# Nanobody designs against ribosomal protein uS17

The target is small ribosomal subunit protein uS17 from *Tropheryma whipplei*.

Target sequence: MSQQRGYRKSRRGYVTSNSMDKTIVVKIEDRVKHALYGKVIRKTSKVKAHDQGSIAGVGDLVLISETRPISATKRWRLVQILEKAK

Starting nanobody, numbered sequentially like the target: DVQLVESGGGLVQAGGSLRVSCAASGRTSSILNVGWFRQAPGKEREFVAAIILSVDYTYYADSVKGRFTISRDSAKNTVYLQMNSLKPEDTAVYYCAARVPRTGYSITDERGYKYWGQGTQVTVSS

This is the structural model for those sequences.
Amino acid sequence: MSQQRGYRKSRRGYVTSNSMDKTIVVKIEDRVKHALYGKVIRKTSKVKAHDQGSIAGVGDLVLISETRPISATKRWRLVQILEKAK
Amino acid sequence: DVQLVESGGGLVQAGGSLRVSCAASGRTSSILNVGWFRQAPGKEREFVAAIILSVDYTYYADSVKGRFTISRDSAKNTVYLQMNSLKPEDTAVYYCAARVPRTGYSITDERGYKYWGQGTQVTVSS
Repeated sequence: MSQQRGYRKSRRGYVTSNSMDKTIVVKIEDRVKHALYGKVIRKTSKVKAHDQGSIAGVGDLVLISETRPISATKRWRLVQILEKAK
Repeated sequence: DVQLVESGGGLVQAGGSLRVSCAASGRTSSILNVGWFRQAPGKEREFVAAIILSVDYTYYADSVKGRFTISRDSAKNTVYLQMNSLKPEDTAVYYCAARVPRTGYSITDERGYKYWGQGTQVTVSS
């Protein structure tokens, strides 16, 4: 069950791929409740985000925000580059 | 065009607090984020903090994290930087800057900021 109260989430993570047109893959960490034990654990996942200007590079630390689905698998958008890759 | 005016600078003792303000006017709806930078005498200008207006996300330089808080009042088109536990090394001219269209520069890179205020002096005595 979603816990959103009229609020879309933002997340930060590292770009792992930018090979698709206007699409980046971002590795993020979420805190989730374990279904069996009820404990909160940290889970790493990869999400696709829309990068309209194709401005993010692999290794960049980025901020992404939930958005209306742009495609079947793309529900995030690039908000800002926080840090460039080394 | 966007105009930015900083205010609230001054002299404060080490360990003290000060709040600086950045009032924006003109085409403020085009602003993506506001950042604070500072420049101490003889040093390069450095990133301090930024707020991304669309999501109210705040980002801080490691040197100020936990001591400084950036916030905004959208009704007044004003961004604030609350500076607590001030140290002599925080002495600098503090500049606010506005980022407009997207660029490939990170939030910490001054080259991504198009509009700049005149600066306000903050001096922390030991």

All structures and binding effects here are computed predictions, not experimental measurements.

## 1. Y59H, R102V, I107M

Of the starting nanobody and the Y59H/R102V/I107M variant, the better predicted binder is the starting one, by far. In CDR2, H59 retains the hydrogen bond to target E83 but loses tyrosine's packing on L82 and E83. In CDR3, V102 gives up arginine's contacts with target I55 and the V79 backbone, and M107 no longer packs against Q80. The losses may add up, but their shares cannot be separated.

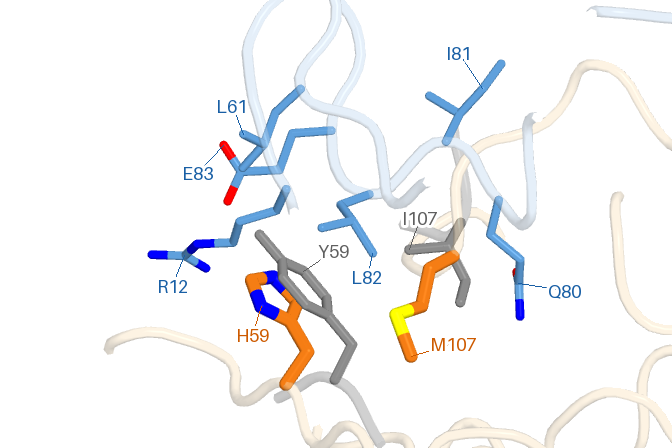
I107M and Y59H near target Q80, I81, L82 and E83, with old side chains gray, new ones orange and target residues blue. Throughout, dashed lines are the polar contacts of just the one model drawn; the discussion ignores those that don't recur across predictions.

## 2. Y57P, S106A, I107M

Once Y57P, S106A and I107M are made, the binder is predicted to grip far more loosely than the starting design. No reliable bound arrangement emerges. Y57 in CDR2 normally hydrogen-bonds to target R12 and lies against L63 and L82. Proline lacks that reach and restricts the backbone, making it a plausible but unproven culprit.

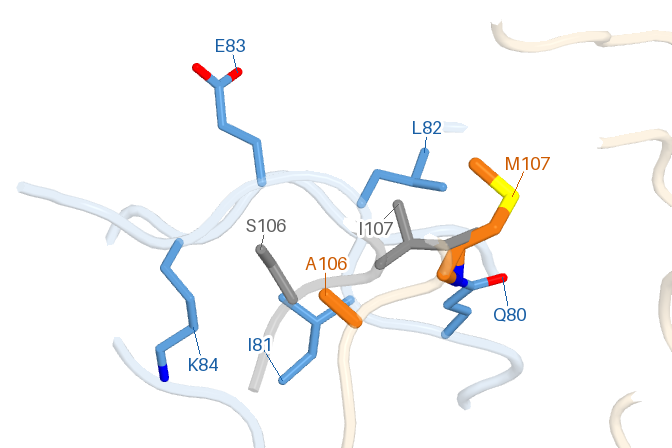
S106A and I107M beside target residues Q80 through K84.

## 3. V55Y, R102A, Y105L

The V55Y/R102A/Y105L variant is a much weaker predicted binder than the starting design. Binder V55 originally grazes target L63, S65 and V79, and Y105 grazes I81. Tyrosine at 55 might crowd the target, while alanine at 102 removes arginine's reach, but the docking is too uncertain to establish a cause.

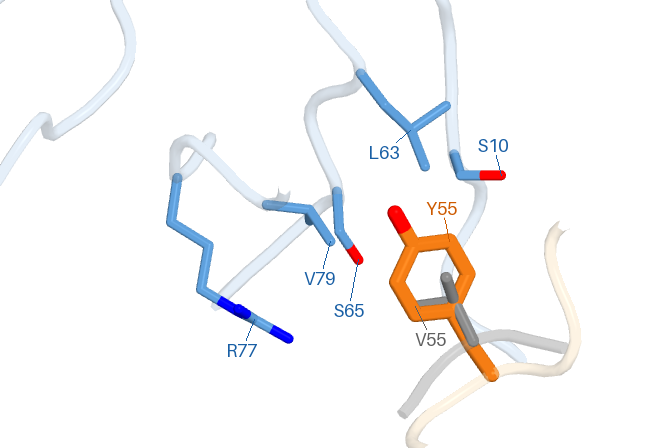
V55Y laid onto the earlier design's pose, near target S10, L63, S65 and V79.

## 4. R99Q

Between the starting design and R99Q, the prediction favors the variant. This CDR3 position goes from packing against target Q80 to only brushing it. Meanwhile, the binder's Y105 backbone gains a hydrogen bond to Q80, and R102 no longer sits near the like-charged target R77. The benefit probably comes from loop adjustment and less repulsion from a basic target. R99Q is carried forward.

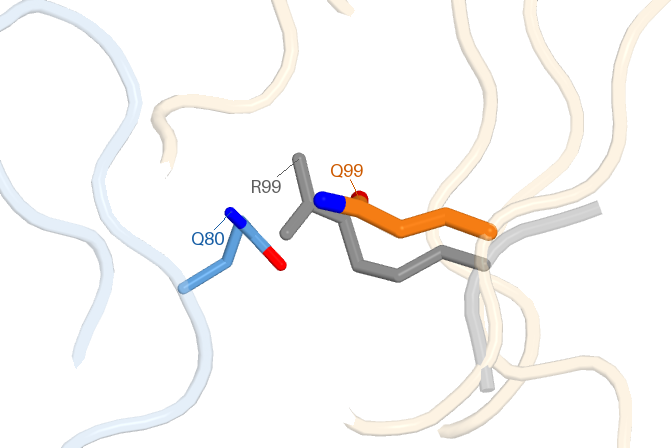
R99Q beside target Q80.

## 5. P101K, R102L, S106A

With P101K, R102L and S106A added, the modelled grip is tighter than in the best design so far. R102 has no persistent contact after R99Q, whereas leucine packs against target V79 and Q80, a plausible hydrophobic gain. A106 keeps the packing on target E83 but not I81, and position 101 stays uninvolved. Target Q80 trades hydrogen bonds from binder N33 and Y105 for one from Q99, and the G104 backbone bonds to target K84. All three substitutions are carried forward, sharing the credit.

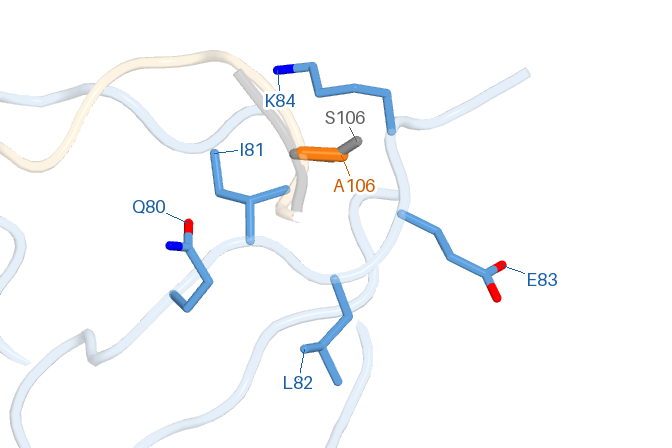
S106A beside target I81, L82 and E83.

## 6. N33Y, Q99A, L102Y

The N33Y/Q99A/L102Y variant is predicted to bind more weakly than the best design so far, design 5. In CDR1, Y33 turns a glancing contact with target Q80 into packing and a hydrogen bond, and Y102 preserves leucine's partners. A99 loses its bond to Q80, but the contacts alone do not clearly explain the decline.

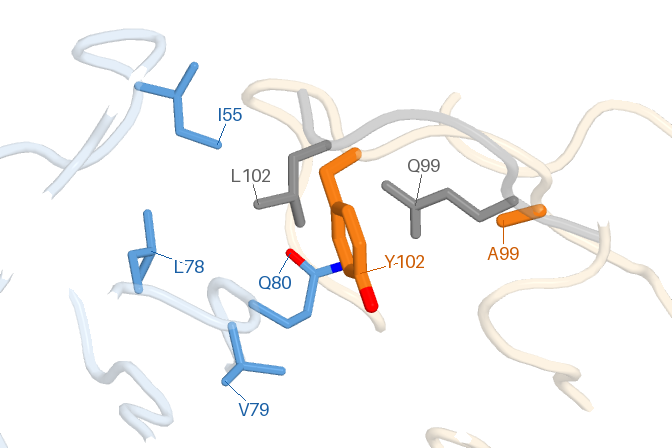
L102Y and Q99A near target I55, V79 and Q80.

## 7. Y57E, T103N, G104S

Of design 5 and the Y57E/T103N/G104S variant, neither is the better predicted binder. E57 forms a salt bridge with target R12 and a hydrogen bond to S10, keeping contact with L63 but not L82. Charge pairing may offset the lost aromatic packing. The CDR3 substitutions leave their own contacts unchanged, and design 5 stays.

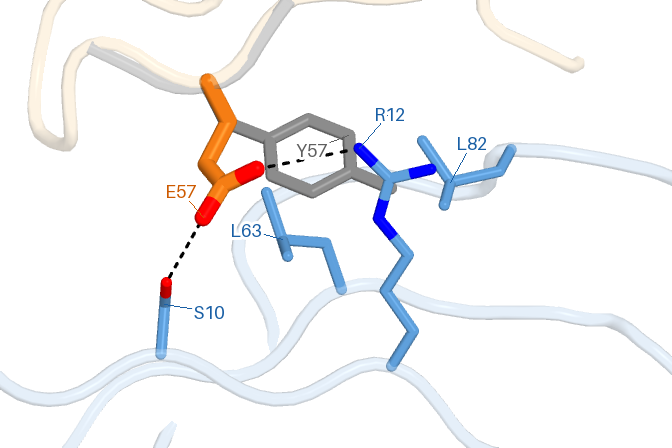
Y57E among target S10, R12, L63 and L82.

## 8. S54V, Y59M, G104V

Once S54V, Y59M and G104V are made, the expected grip is about as tight as in design 5. M59 still packs on target L82 but loses the hydrogen bond to E83. V104 keeps the backbone bond to target K84 and adds packing on I55, perhaps compensating. Position 54 remains peripheral.

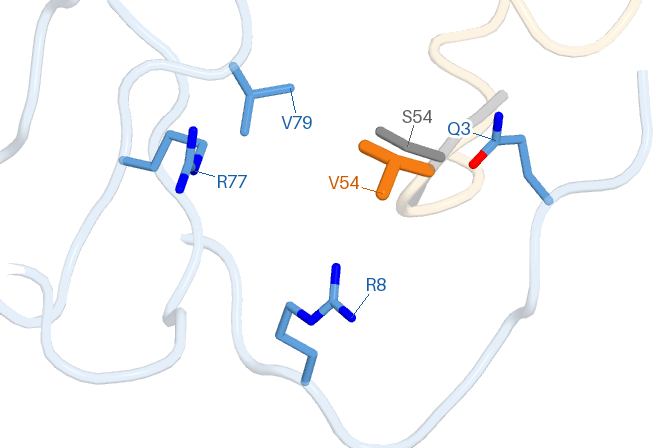
S54V near target Q3, R8, R77 and V79.

## 9. S54F, Q99S, G104W

The S54F/Q99S/G104W variant is essentially no different from design 5 in predicted binding. F54 gains packing against target V79, and W104 keeps the backbone bond to K84. The shorter S99 loses target Q80, but binder N33 bonds to it instead, suggesting that these partners can substitute for each other.

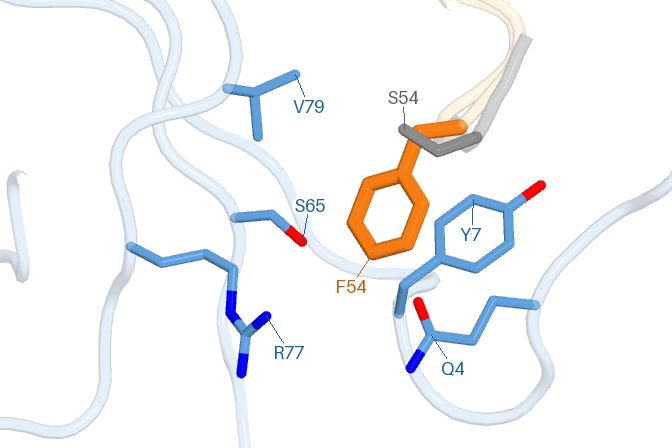
S54F near target S65, R77 and V79.

## 10. G104K, E110Q, R111K

Between design 5 and G104K/E110Q/R111K, the prediction has no clear preference. CDR3 positions 110 and 111 make no lasting target contact before or after. K104 still bonds to target K84 despite their like charges, probably because the bond uses the binder's backbone.

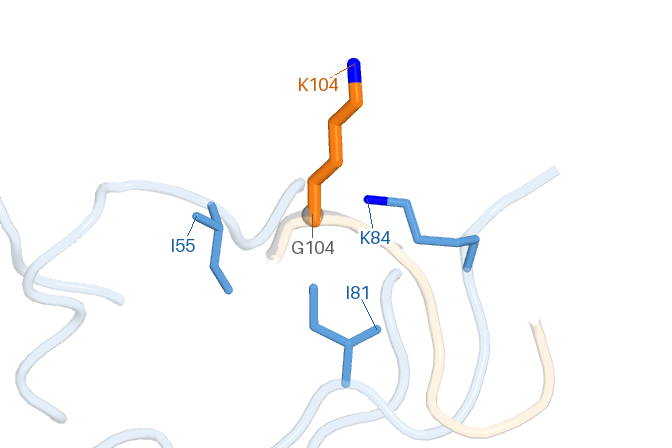
G104K near target I55, I81 and K84.

## 11. N33S, L102G, T103G

With N33S, L102G and T103G, the binder is expected to grip more loosely than design 5. G102 has no side chain to pack on target V79 and Q80, and the G104 bond to target K84 disappears. Consecutive glycines may also loosen CDR3. S33, like asparagine, only skims Q80.

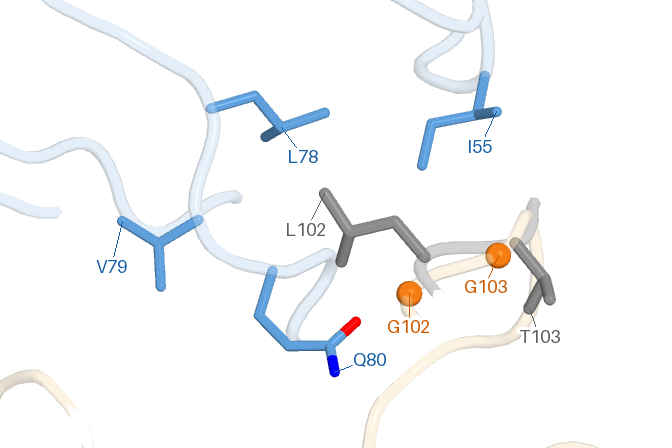
L102G and T103G near target I55, V79 and Q80.

## 12. Y59T, L102Y, Y105N

The Y59T/L102Y/Y105N variant is a weaker predicted binder than design 5. The short T59 loses both target L82 and E83, a likely cost. Y102 trades packing on target Q80 for I55 and hydrogen-bonds to the V79 backbone, while the N105 backbone bonds to Q80. These gains apparently fall short.

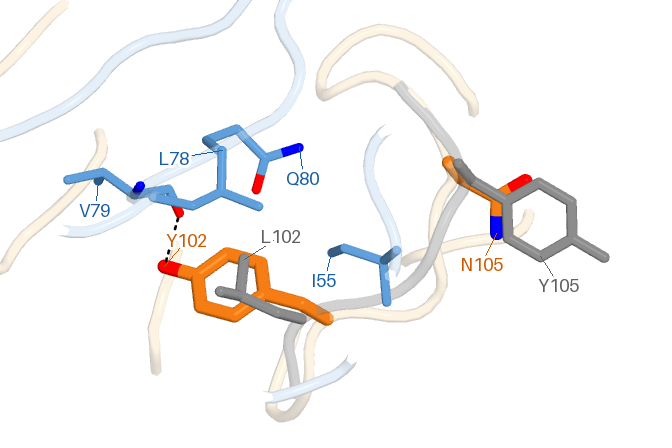
L102Y and Y105N near target I55, V79 and Q80.

## 13. T58P

Of design 5 and the T58P variant, neither is predicted to bind better. This CDR2 position has no sustained target contact with either residue, which may be why proline is tolerated between the interface tyrosines.

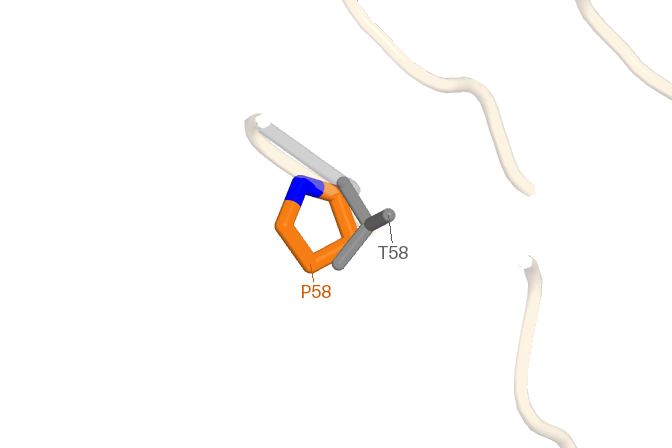
T58P, with no target residue close enough to draw.

## 14. I52V, V55M, L102F

Once I52V, V55M and L102F are made, the computed grip is looser than in design 5. In CDR2, V52 keeps target Q80 but exchanges V79 for L63, and M55 packs on S10 and S65. F102 loses leucine's close packing and only brushes target I55 and V79. Poorer coverage of V79 may contribute, as may the loss of binder G104's bond to target K84.

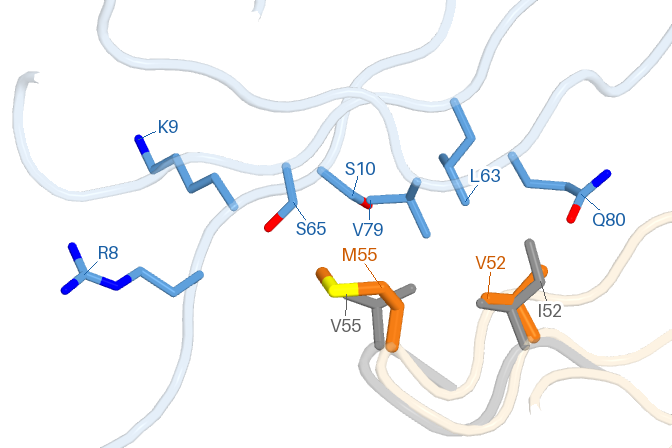
V55M and I52V near target S10, L63, S65, V79 and Q80.

## 15. V55A, T103R, G104N

The V55A/T103R/G104N variant matches design 5 in predicted binding. Binder positions 55 and 103 make only light contact before and after. N104 hydrogen-bonds to target K84 and adds packing on I55, without a net benefit.

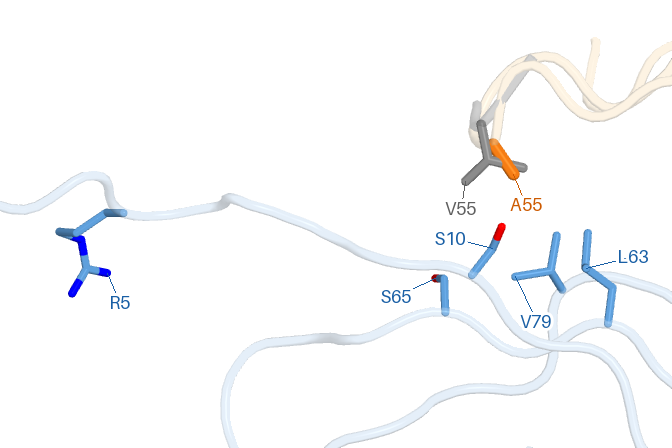
V55A near target S10, L63, S65 and V79.

## 16. Y113F

Between design 5 and Y113F, the prediction is about even. Neither ring at this CDR3 position engages the target, so the hydroxyl appears dispensable. The hydrogen bonding to target Q80 shifts from binder Q99 to N33 and the Y105 backbone.

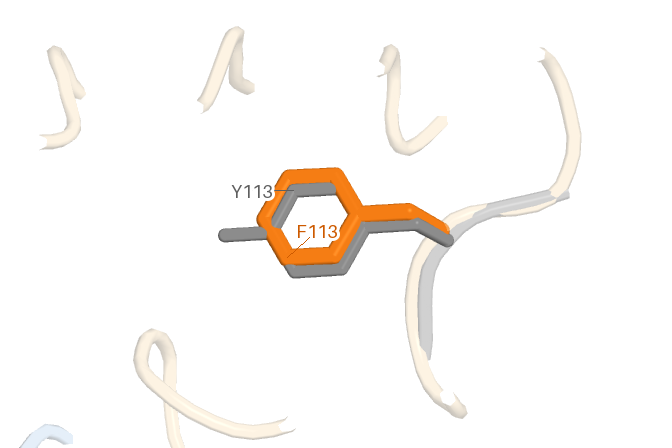
Y113F, with no target residue close enough to draw.

## 17. I107V

With I107V, the expected grip is about as tight as in design 5. Valine preserves the packing on target Q80 and L82 and the backbone-to-backbone hydrogen bond with I81. Both residues are β-branched, which probably suits pairing with this target strand.

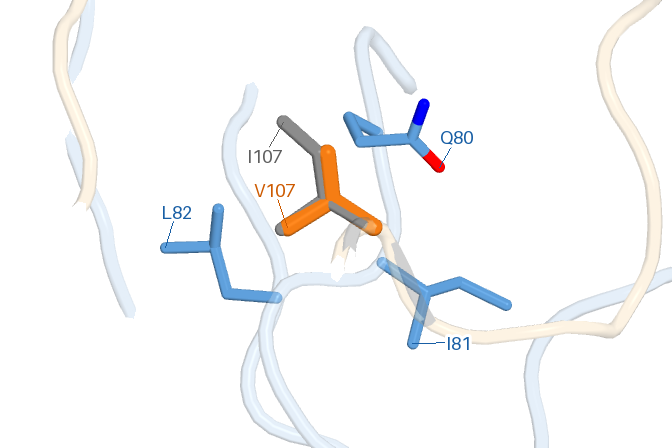
I107V against target Q80, I81 and L82.

## What the predictions favor

The best design overall is design 5, carrying R99Q, P101K, R102L and S106A. It is predicted to bind far better than the start, with moderate confidence in the modelled interface.

Final sequence: DVQLVESGGGLVQAGGSLRVSCAASGRTSSILNVGWFRQAPGKEREFVAAIILSVDYTYYADSVKGRFTISRDSAKNTVYLQMNSLKPEDTAVYYCAAQVKLTGYAITDERGYKYWGQGTQVTVSS

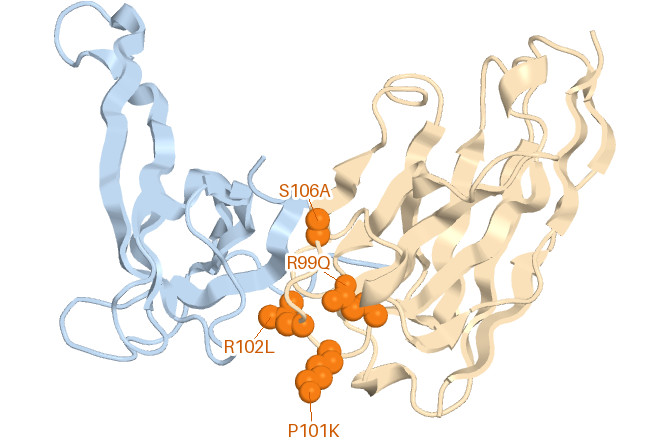
The final complex, with the target pale blue, the binder pale orange and side chains that differ from the start as orange spheres.

The predictions favor a binder that covers the target strand from V79 to E83. In CDR3, that means isoleucine or valine at 107, leucine at 102, and glutamine rather than arginine at 99, with a hydrogen-bond partner available for target Q80. Position 104 bonds to target K84 and accepts many side chains.

In CDR2, I52 covers target V79 and Q80, D56 bonds to Q3, and Y59 engages L82 and E83. Position 57 suits a side chain that reaches target R12 and L63, either tyrosine or, in the combination tried, glutamate.

The changes to avoid all come from combined substitutions, so each is tentative. They include proline at 57, tyrosine at 55, histidine or threonine at 59, methionine at 107, and replacing L102 with glycine or an aromatic residue.